User: What surface does this nanobody cover on its target, a DUF1905 domain-containing protein from Actinomycetes?

Target: MATFRTVLEATGGNNVGILVPESVVLAFDRGKRVPVIVTIDGGYTFKTTIGVMGGRYLVSFNAATRKQTGRGAGDEVEVELLADPER

Starting nanobody: EVQLLESGGGEVQPGGSLRLSCAASGFTSLGPSMSWYRQAPGKQREWVSTIVYDRYTYYAESVKGRFTISRDNAKNTLYLQMSSLRAEDTAVYYCAKAAPGVIIINGTRDSYAYWGQGTLVTVKP

Co-folded model of the target and the binder:
Amino acid sequence: MATFRTVLEATGGNNVGILVPESVVLAFDRGKRVPVIVTIDGGYTFKTTIGVMGGRYLVSFNAATRKQTGRGAGDEVEVELLADPER
Amino acid sequence: EVQLLESGGGEVQPGGSLRLSCAASGFTSLGPSMSWYRQAPGKQREWVSTIVYDRYTYYAESVKGRFTISRDNAKNTLYLQMSSLRAEDTAVYYCAKAAPGVIIINGTRDSYAYWGQGTLVTVKP
Repeated sequence: MATFRTVLEATGGNNVGILVPESVVLAFDRGKRVPVIVTIDGGYTFKTTIGVMGGRYLVSFNAATRKQTGRGAGDEVEVELLADPER
Repeated sequence: EVQLLESGGGEVQPGGSLRLSCAASGFTSLGPSMSWYRQAPGKQREWVSTIVYDRYTYYAESVKGRFTISRDNAKNTLYLQMSSLRAEDTAVYYCAKAAPGVIIINGTRDSYAYWGQGTLVTVKP
């Protein structure tokens, strides 16, 4: 499990993402595209897979997540990541 | 009994340097991440720096380029080398350790499992 705070980034068009620190990705020891359970500000939880874009590690902060959290690009959030044991 | 104990604080002139240490006694290891925080009088405790394993370092913008975090796993000791000190660096400095197997970077839930008692750094005006 890993916890970090970051500012949500606009990732092109209407897309928003969470930049995941490299040390966190490597700590899961599951390669670069890690299936994760994501919790935002200790509340909203969703499942996704860490993506790789241009040497950076990203989690999509999609429209449903933005609606449920009320957060968007430019907002600071606390992110918890847990490797998804079912995948 | 486990304990984090900071040392190395003191008074210094602007532009000076200090090295802080945090001894982690009773722990088997420092774990995957260790952090430094600071609290100036009348202000909230703020994140300063985190080291993950032996090489991934992260810094608050206000200290980047001036402070260096490091660790000695054989001695179970965390360090903070502070250079080019300024009056705004005056604070009590704390080391913090997460629960076993947990990584915390610049994150602040009240989820750090262990805190030291702090060491005071005073940069004279």

Advisor: It covers the target's N-terminal strand and a patch running from Pro21 into a helix. In the binder's CDR3, Ile103 and Ile105 pair backbones with that strand region, and Val102 rests on target Met1. In CDR2, Val52, Tyr53, Tyr56 and Tyr58 cover target Pro21, Ser23 and Ala27. Numbering is sequential along each chain, with no antibody scheme.

The structures, and whether a replacement helps, harms or preserves binding, are computed rather than measured. Each mutant is built on and compared with the template, the best design so far.

User: What does I105E do?

Advisor: The modelled interface deteriorates sharply. Binder Ile105 makes a backbone hydrogen bond with target Thr3 and leans on target Pro21, whereas the mutant cannot be placed reliably. A charge probably suits this nonpolar contact poorly.

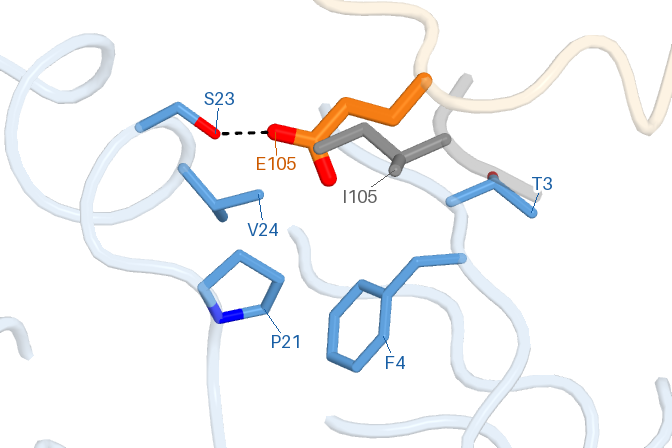
I105E is shown with the old side chain gray, the new one orange, and target residues including Thr3 and Pro21 blue. Dashes in these pictures mark polar contacts in a single prediction; only those that persist from model to model count as bonds in the text.

User: And T108R?

Advisor: Predicted binding stays about level. Binder Thr108 only grazes target Arg5 and Glu78, while arginine lies against Glu78 and forms a salt bridge. The cost of ordering a long side chain may offset that attraction. Threonine stays.

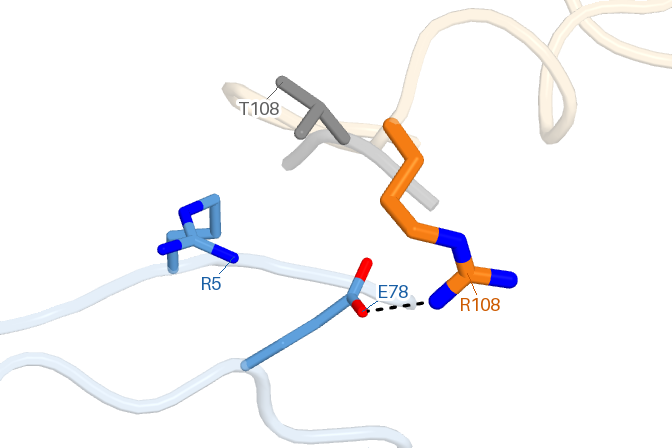
T108R appears beside target Arg5 and Glu78.

User: What about V52I?

Advisor: This mutant is expected to be a far weaker binder. Binder Val52 sits against target Ser23, and with isoleucine no dependable pose emerges. There may be no room for the extra carbon.

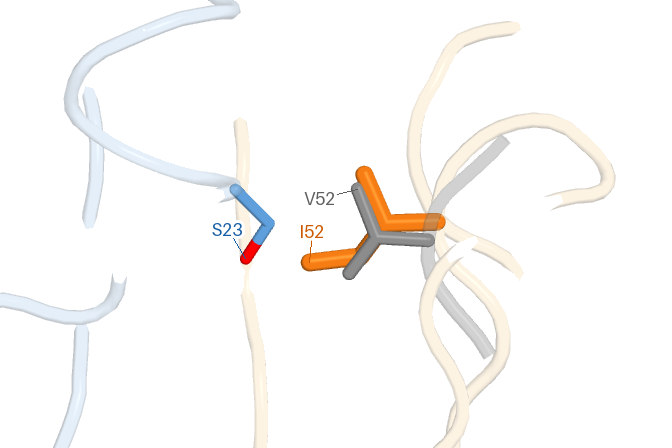
V52I is drawn with target Ser23.

User: How does N106D fare?

Advisor: The modelled interface deteriorates greatly. Binder Asn106 merely brushes target Arg5, yet aspartate leaves the docking uncertain. That faint contact does not explain the loss, especially as an acid might be expected to attract arginine.

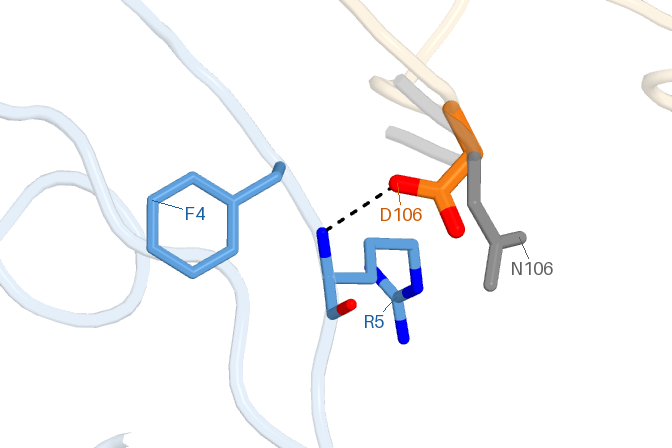
N106D is shown near target Phe4 and Arg5.

User: What happens with Y53M?

Advisor: Expected binding is essentially unchanged. Methionine covers target Ala27 as the binder's tyrosine does, suggesting that nonpolar bulk suffices here. The template keeps tyrosine.

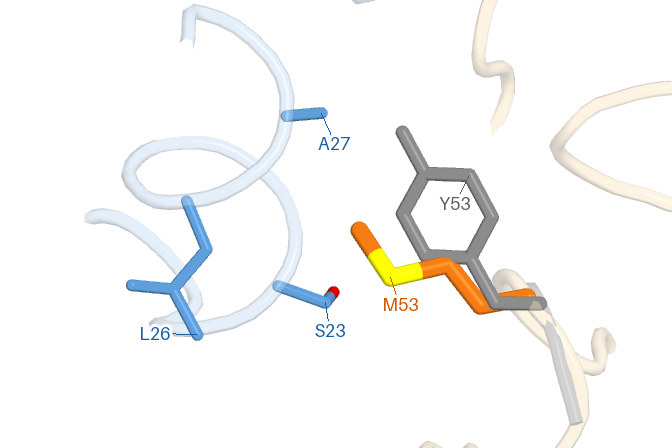
Y53M appears with target Ser23, Leu26 and Ala27.

User: And G107E?

Advisor: It is expected to be a weaker binder. Binder Gly107 lightly touches target Arg5, and the mutant has no trustworthy placement. Glutamate may be too large, or be repelled by target Glu78.

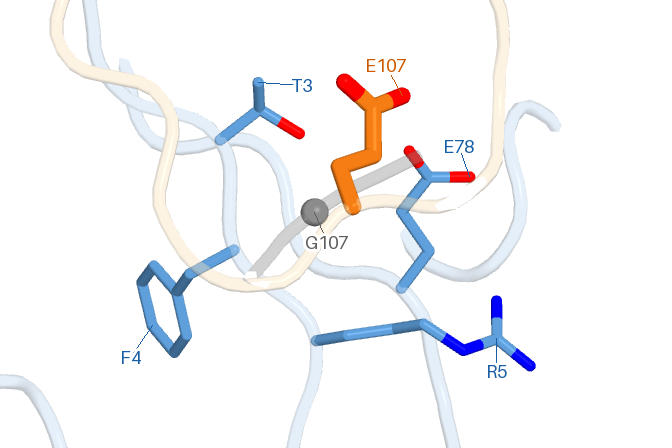
G107E is drawn among target Thr3, Arg5 and Glu78.

User: What does I105V+G107P give?

Advisor: The modelled interface deteriorates severely. The binder's Ile105 contacts with target Thr3 and Pro21, and Gly107's brush with target Arg5, give way to an uncertain pose. Valine may fall short of Pro21, or proline may distort the loop, but their effects cannot be separated.

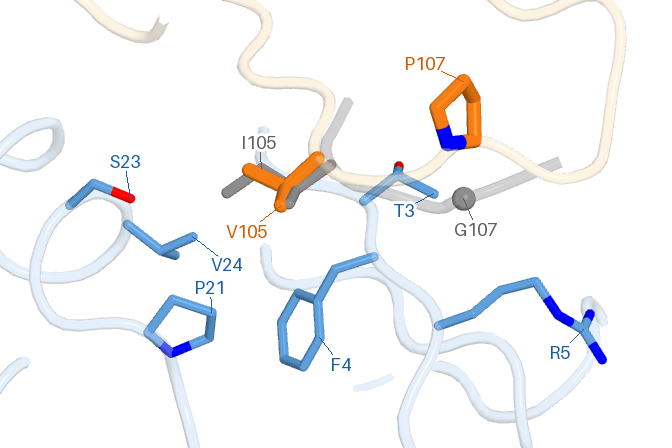
I105V+G107P is shown with target Thr3, Arg5 and Pro21.

User: What about G107A?

Advisor: The modelled interface improves, and this mutant becomes the template. The light contact shifts from target Arg5 to Thr3 and Glu78, and binder Thr108 gains a backbone hydrogen bond to Glu78. A methyl group plausibly steadies the loop without crowding it.

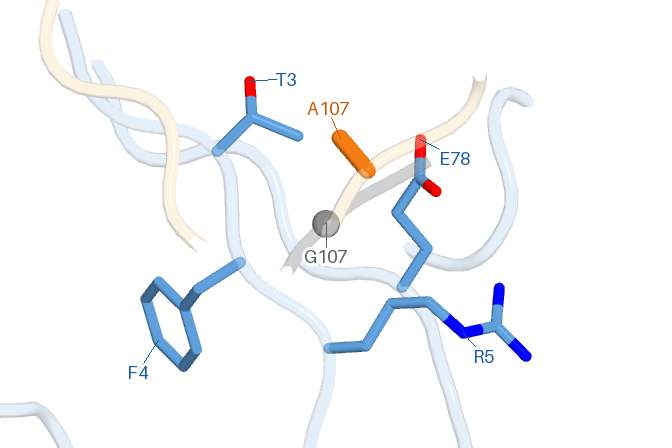
G107A appears near target Thr3, Arg5 and Glu78.

User: How does T108S compare?

Advisor: It is expected to be a stronger binder, so serine is carried forward. Both residues make a backbone hydrogen bond to target Glu78, leaving the gain unexplained by contacts.

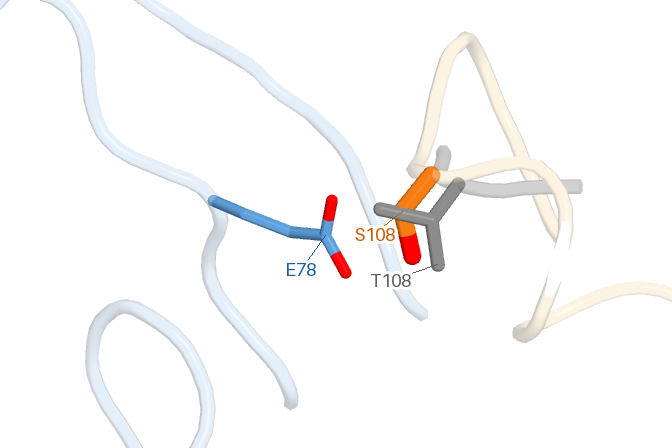
T108S is drawn beside target Glu78.

User: And Y53H+Y58F?

Advisor: A much weaker binder is expected. Binder Tyr53 covers target Ala27, while binder Tyr58 rests on target Pro21 and hydrogen-bonds to Ser23. The mutant finds no convincing pose. Phenylalanine lacks the hydroxyl and histidine is smaller and more polar, so either could be responsible.

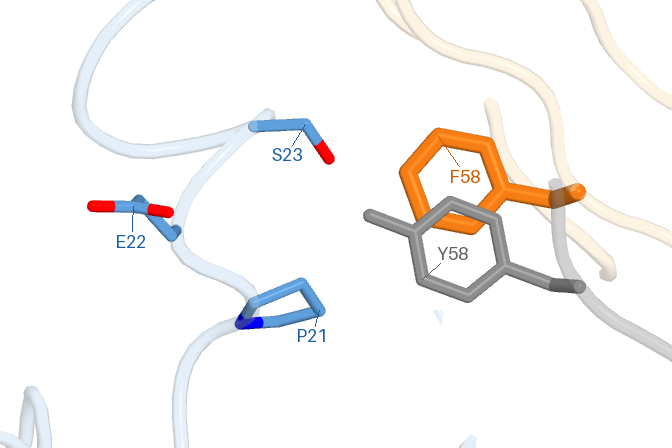
Y58F is shown with target Pro21, Glu22 and Ser23.

User: What does N106D do on this template?

Advisor: Again the modelled interface deteriorates greatly. Binder Asn106 now pairs backbones with target Arg5 and lies against it, but aspartate leaves the complex unresolved. Losses on both templates suggest that the neutral amide, which can donate hydrogen bonds, matters.

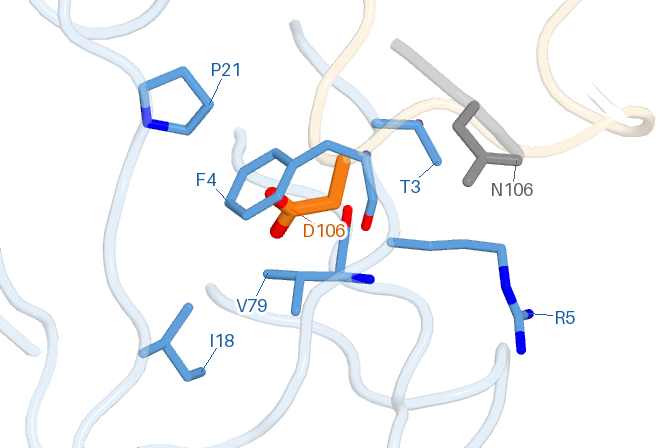
N106D is laid onto the template's pose near target Thr3, Phe4 and Arg5.

User: What about Y56L+A107K?

Advisor: This mutant is expected to be a far weaker binder. Binder Tyr56 spans target Glu22, Ser23 and Leu26, and binder Ala107 sits against target Thr3. With both replaced, no reliable arrangement emerges. Leucine may cover the helix less well, or lysine may crowd the strand.

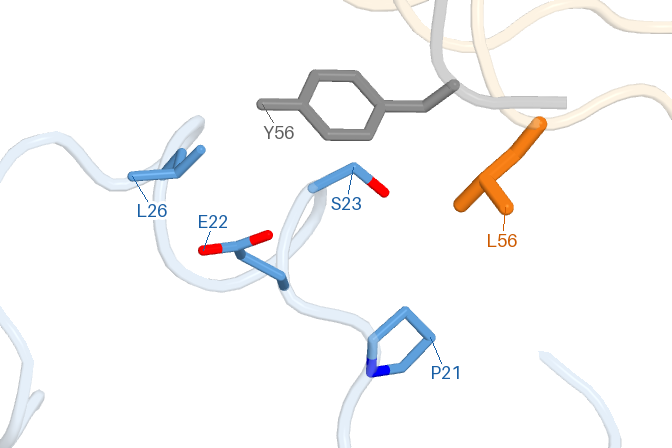
Y56L appears with target Glu22, Ser23 and Leu26.

User: How does I105N fare?

Advisor: The modelled interface deteriorates sharply. Binder Ile105 now pairs backbones with target Thr3 and Arg5 while touching Pro21, and the mutant has no secure placement. Asparagine is neutral, so lost hydrophobic bulk could explain both this and the glutamate result.

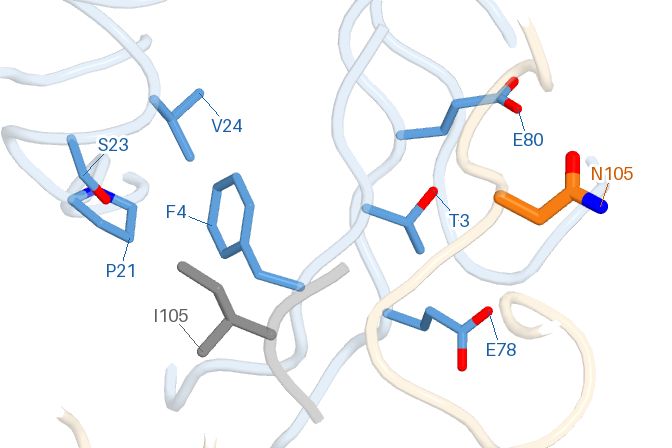
I105N is overlaid on the template's pose near target Thr3, Pro21 and Val24.

User: And I104V?

Advisor: The modelled interface improves, and valine joins the template. Either side chain only skims target Thr3. Elsewhere, binder Ser108 gains a hydrogen bond to target Glu78, while binder Asn106 loses its packing against target Arg5. The benefit may come indirectly, from the loop settling differently.

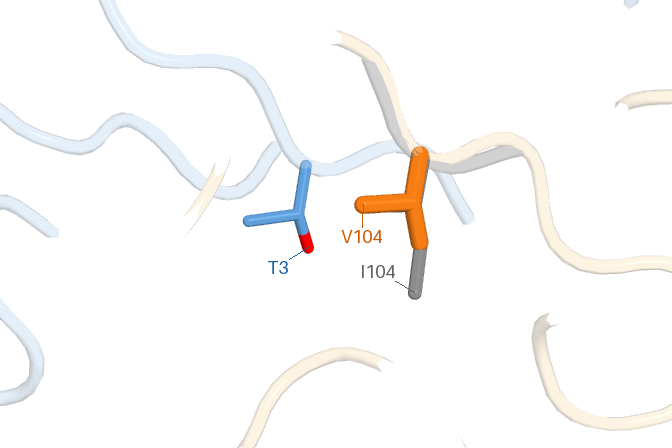
I104V is drawn beside target Thr3.

User: What does R109L+S111R give?

Advisor: It is expected to be a stronger binder, and both replacements are kept. Binder Ser111 hydrogen-bonds to target Glu78, whereas arginine lies against target Thr3 and forms salt bridges with Glu78 and Glu80. Binder Asn106 also gains a backbone hydrogen bond to target Arg5. Position 109 has no lasting target contact either way. Matching the acidic patch is a plausible cause, though neither replacement is tested alone.

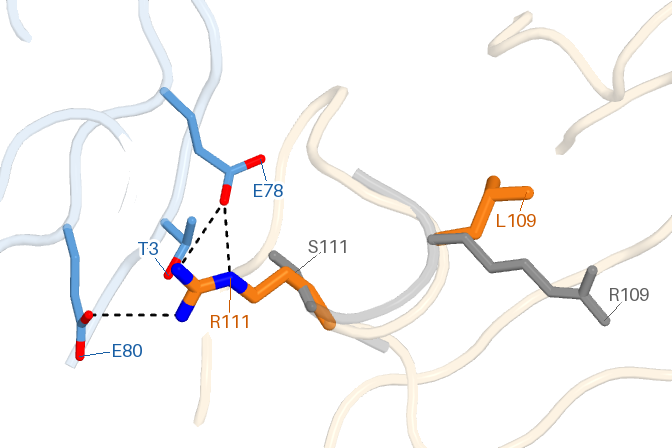
R109L+S111R is shown with target Thr3, Glu78 and Glu80.

User: What about N106S+R111D?

Advisor: The modelled interface deteriorates severely, so the template stands. Binder Ser106 keeps the backbone pairing with target Arg5 but loses asparagine's other hydrogen bonds to it. Binder Asp111 gives up the salt bridges and the contact with target Thr3, and puts a negative charge near target Glu78. Both changes may contribute.

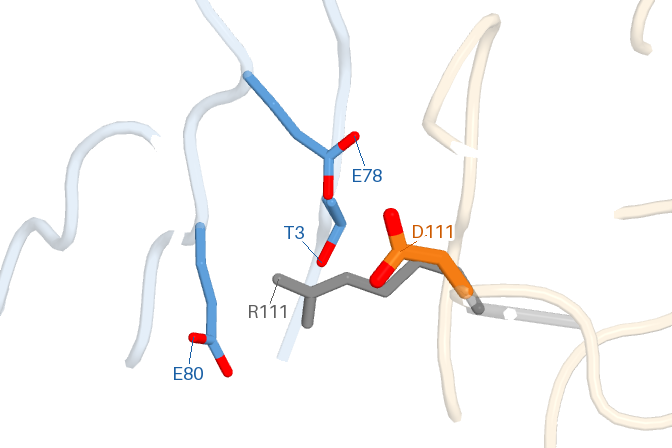
R111D appears with target Thr3, Glu78 and Glu80.

User: Which design is best overall?

Advisor: The one carrying I104V+G107A+T108S+R109L+S111R. It has a confidently predicted interface and is expected to be a far stronger binder than the starting nanobody.

Its sequence: EVQLLESGGGEVQPGGSLRLSCAASGFTSLGPSMSWYRQAPGKQREWVSTIVYDRYTYYAESVKGRFTISRDNAKNTLYLQMSSLRAEDTAVYYCAKAAPGVIVINASLDRYAYWGQGTLVTVKP

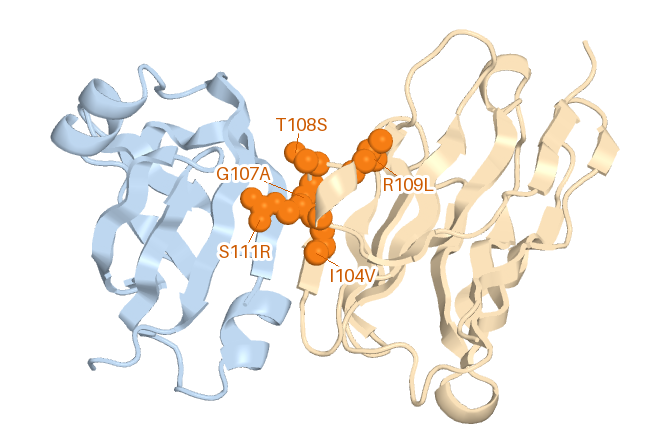
The whole final complex shows the target pale blue and the binder pale orange, with side chains that differ from the start as orange spheres.

User: What does this target want from a binder?

Advisor: The predictions favor a CDR3 that pairs backbones with target Met1, Thr3 and Arg5 through binder Ile103, Ile105 and Asn106. They prefer hydrophobic isoleucine at 105, a neutral amide at 106, and compact valine, alanine and serine at 104, 107 and 108. Binder Arg111, introduced alongside Leu109, complements target Glu78 and Glu80. Against the helix, they favor keeping binder Val52, Tyr56 and Tyr58, with tyrosine or methionine at 53.

They disfavor polar residues at 105, acids at 106 or 107, and extra bulk at 52. Aspartate at 111, proline or lysine at 107, and replacing Tyr56 or Tyr58 also look risky, though that evidence comes only from paired replacements.